Student: A phenylalanine near the end of the target, coatomer subunit zeta from grasses (Poaceae), meets both the first and third helices of this 67-residue minibinder. What does the site around it want?

The target is: METCPSVKNILLLDSEGKRVAVKYYSDDWPTLSAKLAFEKSVFTKTQKANAGTEVEIVMFDGQIVVYKFIQDLHFFVTGGEEENELILASVLQGFSDAVERLLKNMVDKRTALENLDMILLCLDEIVDGGIVLETEGREIAEKVSGHGLEGASSAEQTLVNALTQAREHFAKSLLM

The starting binder is: MSRKEKILKRIVELVEELQSIPKDSPDNAFILRQIRALYERAGLSEKGRKAAEEFLEEQEEWLKENQ

In silico complex, binder last:
């Protein structure tokens, strides 16, 4: 049975510790409240470090967190204490390198928010289900900038159905 | 899985997440911003685009009126 995701989450937070883009791959944080608490803890524990652009490592609560800062953006990759921290560091480096390329070296919160679609797709090209797919920043950036949005009419119908259901759900709850 | 399929899957996940949180959660705006960013890259047909835009406009208008 394949049960060993190598990445538990990837976080991009601002200089106040607020989410810019996040993705979780582990059941360690089953609720939004648990995720926000972890993000606050990770931000707080890394605030005492030197404000450098080098990759740093912190360990707490059975987790290894590798992180780096670029301008007002804080990059984090988390794995379990049993994971190879060099793998986690390569994921972090690939993510930040890809973001630098996609944002044309304007790596700050404003630019990231203006290009949030690229950031979100970047996360999807790096890790899937906790399994590392690609760590080379150039390759990640090329895949995000890529072509081929054709086809997938079945997936589009699934989306339309989900949107319809959500609209009905929210219409029922608007009178609360 | 194709790139379009990945985008659409991510949007569905976010729409489901939006339904699972309280309406007054500060995360509503965060999730809606992510959905819109992905929707604009999805390359949807006219029917799909209309469905997504109607959903997003309703949710964004609710947030504006209830801030």

Tutor: We can judge each mutant against the running best. All structures and outcomes here are computed, not measured.

Student: Binder Ser25, in a loop, only grazes target Leu32. Would I regret ordering Ser25His?

Tutor: Probably; predicted binding gets worse. Histidine rests more fully against target Leu32, so the contacts don't explain the loss.

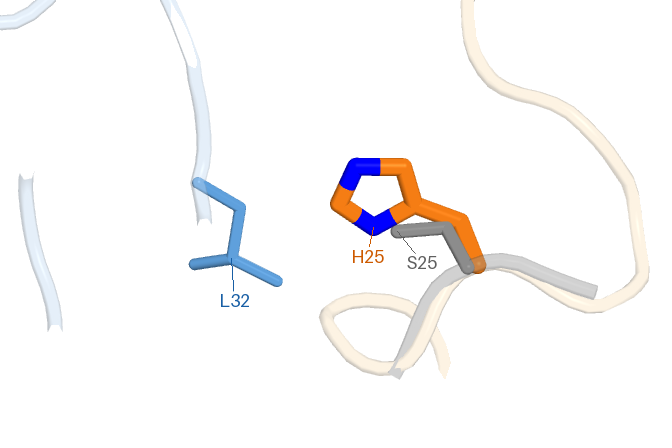
Ser25His beside target Leu32, with the old side chain gray, the new one orange and target residues blue. Each close-up shows one of several predicted models, with close polar atoms joined by dashes; a bond that most other predictions lack is treated as absent in the text.

Student: Phe30, in the binder's second helix, lies against target Arg19 and Val20. What's Phe30Trp likely to do to binding?

Tutor: Diminish it, the prediction says. No reliable pose emerges, so it is only a guess that the larger ring fits poorly.

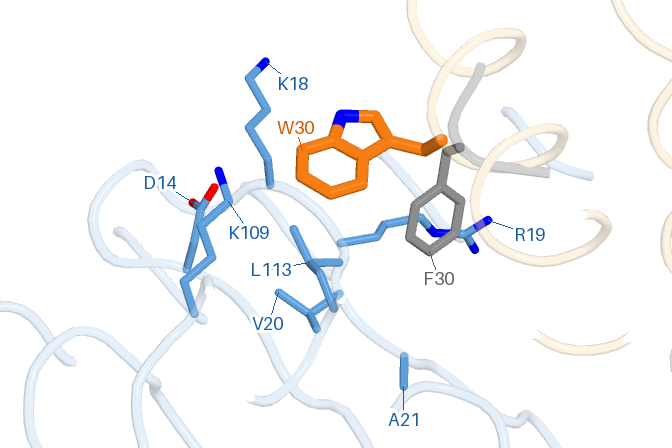
Phe30Trp with target residues including Lys18, Arg19, Val20 and Leu113.

Student: Trp62, in the binder's third helix, touches target Leu174. Is Trp62Arg enhancing, neutral or detrimental for affinity?

Tutor: Detrimental, as modelled. Arginine meets target Phe170 instead. A charged side chain may suit this greasy patch less than an aromatic one.

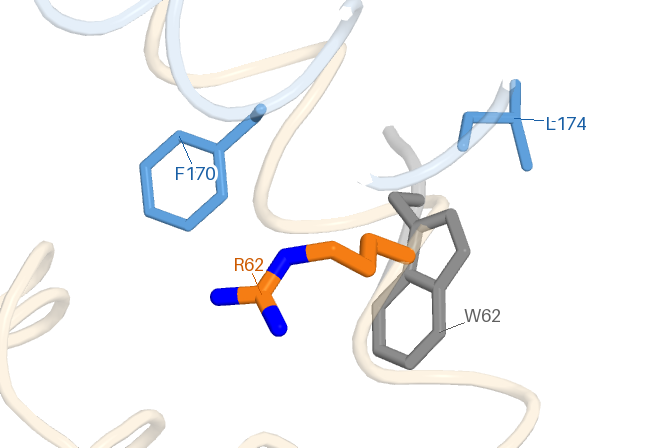
Trp62Arg with target Phe170 and Leu174.

Student: Binder Arg41, in the second helix, forms a salt bridge with target Asp117. Is Arg41Ile an order I'd regret?

Tutor: Probably; binding is expected to weaken. Isoleucine finds no lasting contact, and salt bridges to target Asp124 and Arg19 also disappear. The charge pair probably helps position this helix.

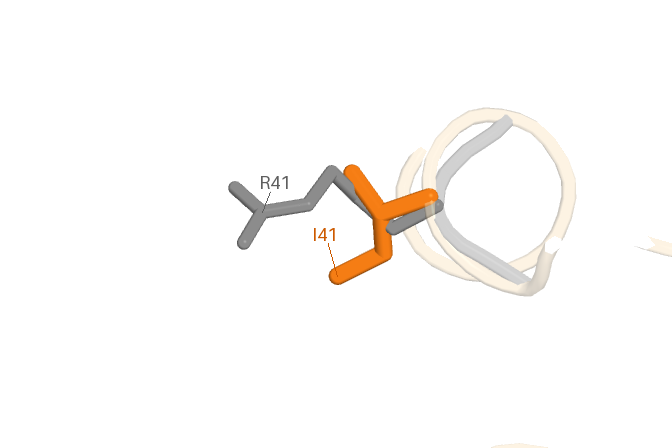
Arg41Ile, with no target residue near enough to draw.

Student: Back to binder Phe30 and its contacts with target Arg19 and Val20. What should Phe30Asn do?

Tutor: Likely enhance binding, by the prediction, so it becomes the running best. Asparagine hydrogen-bonds to the backbone of target Arg19, suggesting that a small amide suits this spot better than a ring. Elsewhere, binder Ser2 and Arg3 gain hydrogen bonds to the target backbone, while binder Arg10 loses both a salt bridge and a like-charge encounter.

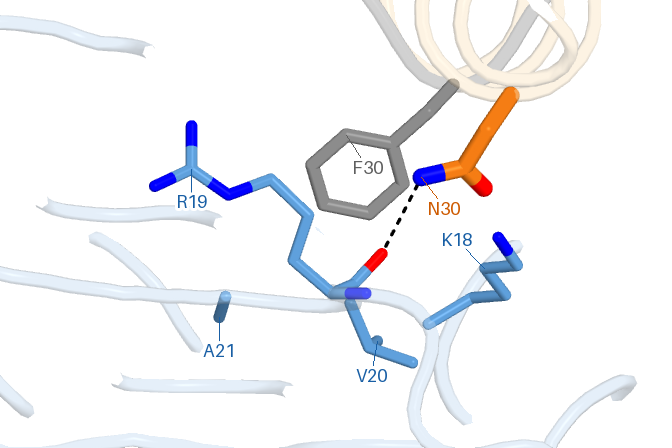
Phe30Asn with target Lys18, Arg19, Val20 and Ala21.

Student: In that design, Lys6 of the binder's first helix touches target Leu121 and pairs with target Asp124. How would you classify Lys6Glu?

Tutor: Strongly detrimental to predicted affinity. Glutamate holds no stable contact, and binder Arg3 loses its hydrogen bonds to target Lys143 and Val144. Repulsion from the target's aspartate plausibly unsettles this end of the helix.

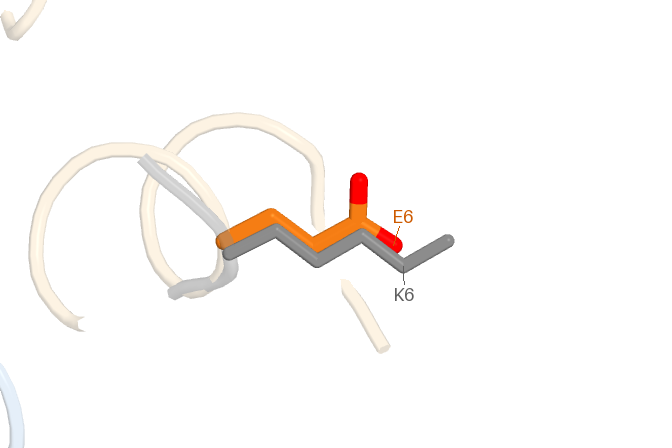
Lys6Glu, with no target residue within drawing range.

Student: Binder Phe55, in the third helix, nestles among target Leu163, Ala166, Arg167 and Phe170. Would I be sorry to order Phe55Asp?

Tutor: Probably; computed binding gets far worse. There is no trustworthy pose to inspect, but a short, charged side chain presumably cannot replace a ring covering so much nonpolar surface.

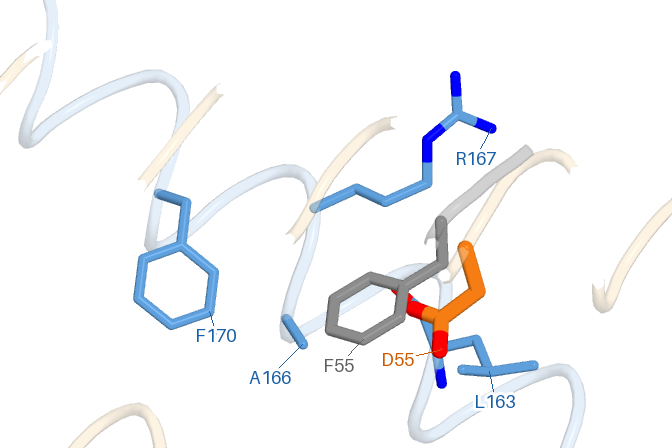
Phe55Asp overlaid on the earlier pose, with target Leu163, Ala166, Arg167 and Phe170.

Student: Binder Ala37, in the second helix, just reaches target Leu113. What's Ala37Leu likely to do?

Tutor: Enhance predicted binding, and it joins Phe30Asn in the running best. Leucine settles against target Leu113, probably filling hydrophobic space that alanine leaves open. Binder Gln34 also gains a hydrogen bond to the backbone of target Val20.

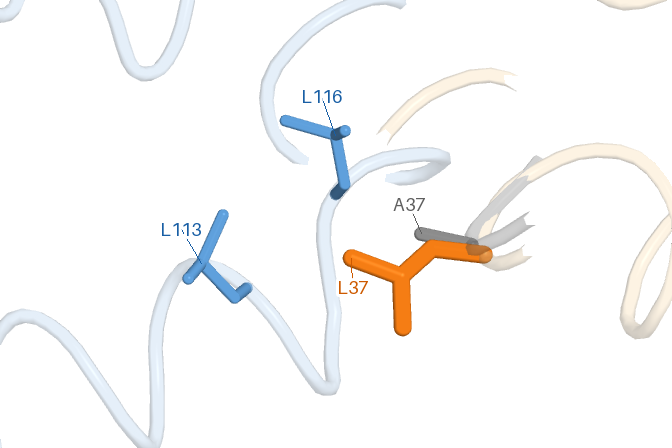
Ala37Leu with target Leu113 and Leu116.

Student: Binder Arg3, in the first helix, touches target Leu121 and hydrogen-bonds to the target backbone at Lys143, Val144 and His147. Is Arg3Leu enhancing, neutral or detrimental?

Tutor: Detrimental, by a wide predicted margin. Leucine contacts target Asp117, Leu121 and Leu149, but its side chain cannot donate hydrogen bonds, and binder Ser2 and Lys4 lose contacts too. Packing apparently cannot replace arginine's hold on the backbone.

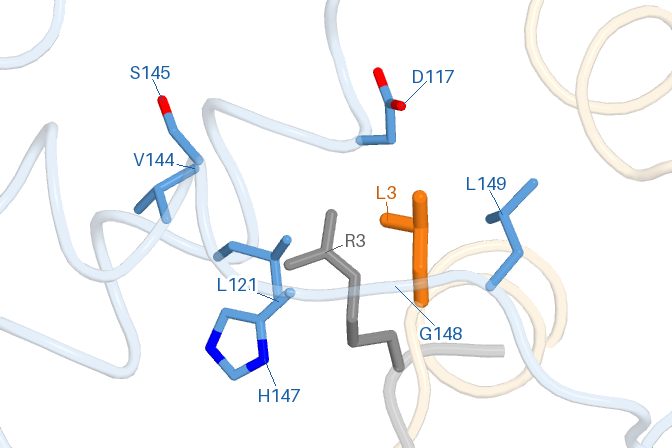
Arg3Leu with target residues including Asp117, Leu121, Val144, His147 and Leu149.

Student: Suppose Arg3Leu comes with Glu61Gln, at a third-helix position with no consistent target contact. Would I regret that pair?

Tutor: Probably; modelled binding is again far worse. The leucine touches only target Leu121, and the glutamine finds no partner. Losing the arginine is the likely cause, since that mutation alone does similar harm.

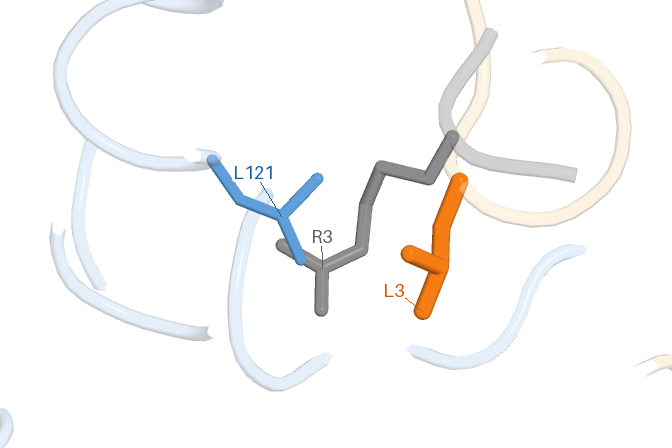
Arg3Leu in the double mutant, with target Leu121.

Student: Binder Ile11, in the first helix, leans on target Leu159, while binder Lys47, in the third, skims target Gln157. What are Ile11Met and Lys47Glu likely to do together?

Tutor: They are predicted to enhance binding, and both enter the running best. Methionine stays against target Leu159, and glutamate brushes target Gln157 and Val160. Binder Lys6 gains a salt bridge to target Glu125, and binder Val12 reaches target Thr158. Flexible methionine may let the helix seat better, but neither mutation can be credited alone.

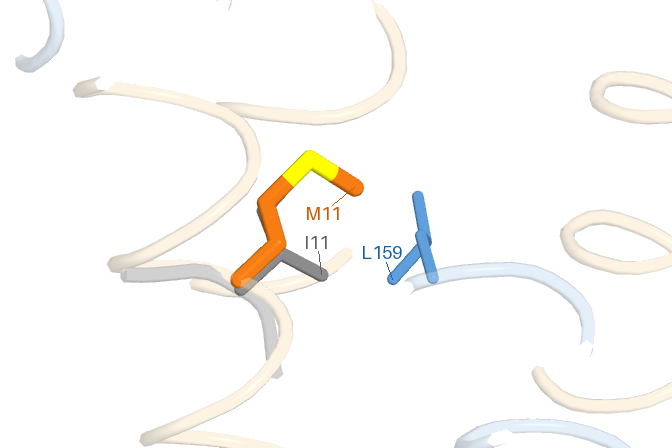
Ile11Met with target Leu159.

Student: Binder Gln34, in the second helix, touches target Leu116 and hydrogen-bonds to the target backbone at Arg19 and Val20. How do you classify Gln34Gly?

Tutor: Neutral in the prediction, so the running best keeps glutamine. Glycine makes only glancing contact with target Leu116 and Leu120, while contacts along the binder's first helix rearrange. The lost hydrogen bonds may contribute little, or the rearrangement may compensate.

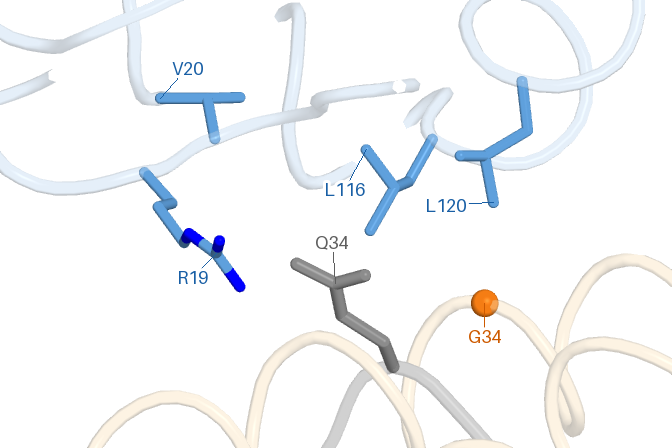
Gln34Gly with target Arg19, Val20, Leu116 and Leu120.

Student: Binder Glu17, in the first helix, forms a salt bridge with target Arg19 and touches target Leu32. Is Glu17Lys something I'd regret ordering?

Tutor: Probably; expected binding falls sharply. Lysine has no steady partner, the pose shifts, and even distant binder Arg3 trades contacts. Placing a positive charge by the target's arginine likely turns attraction into repulsion.

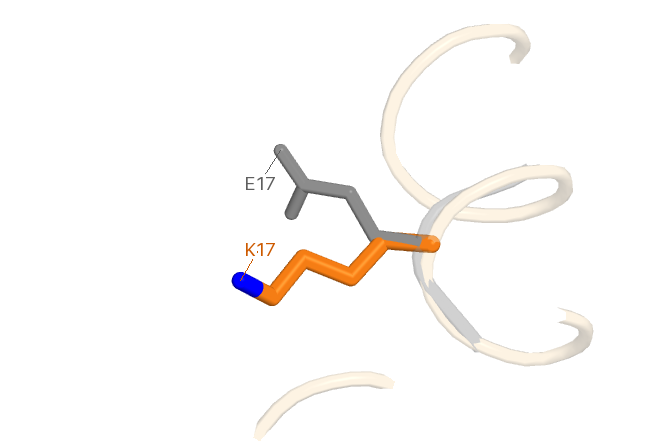
Glu17Lys, with no target residue close enough to show.

Student: Binder Gln19, in the first helix, lies against target Ala166, His169 and Phe170, and binder Ser25 now has no stable contact. What would Gln19Asp with Ser25His do?

Tutor: Likely nothing to predicted binding, so neither is kept. Aspartate hydrogen-bonds to target His169 but leaves target Phe170, and the new histidine grazes target Leu36. Gains and losses elsewhere may cancel, and the aspartate's own effect is not isolated.

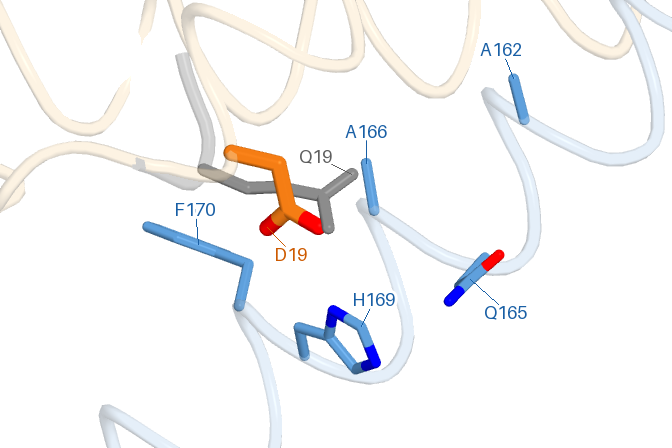
Gln19Asp with target residues including Ala166, His169 and Phe170.

Student: Binder Gln59, in the third helix, also touches target Phe170. Is Gln59Arg enhancing, neutral or detrimental?

Tutor: Neutral, as computed, and the running best stands. Arginine rests on the same ring, so either side chain's carbon stem may serve.

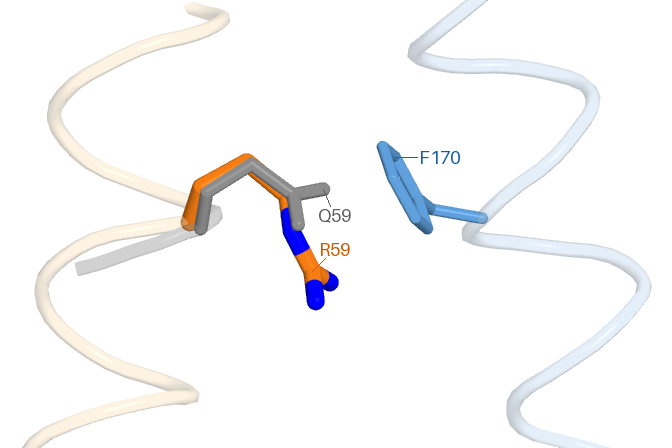
Gln59Arg with target Phe170.

Student: Which design comes out best overall?

Tutor: The one carrying Ile11Met, Phe30Asn, Ala37Leu and Lys47Glu. It is predicted to bind far better than the start, with a confidently modelled interface.

Its sequence is: MSRKEKILKRMVELVEELQSIPKDSPDNANILRQIRLLYERAGLSEEGRKAAEEFLEEQEEWLKENQ

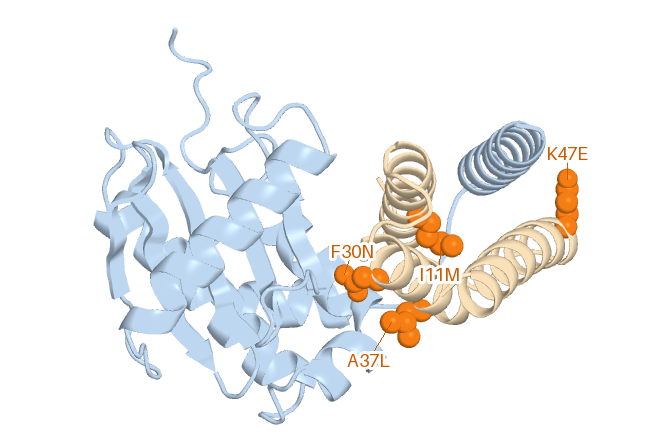
The final complex, with the target pale blue, the binder pale orange, and Ile11Met, Phe30Asn, Ala37Leu and Lys47Glu as orange spheres.

Student: So what does this target want from a binder?

Tutor: The predictions favor well-placed charges: binder Arg3 donating hydrogen bonds to the target backbone around Val144, binder Lys6 facing target Asp124 and Glu125, binder Arg41 pairing with target Asp117, and binder Glu17 pairing with target Arg19.

They also favor hydrophobic side chains on nonpolar patches: binder Phe55 by target Leu163 and Phe170, and binder Leu37 on target Leu113. At binder position 30, a small amide that reaches the target backbone beats either aromatic residue tried. Binder Met11, on target Leu159, is supported only together with binder Glu47, while binder positions 34 and 59 tolerate the substitutions tried.

The mutations to avoid, by these predictions, reverse the binder's charge at 6 or 17, swap arginine for a hydrophobic residue at 3 or 41, enlarge the ring at 30, or replace the aromatic residue at 55 or 62 with a charged one.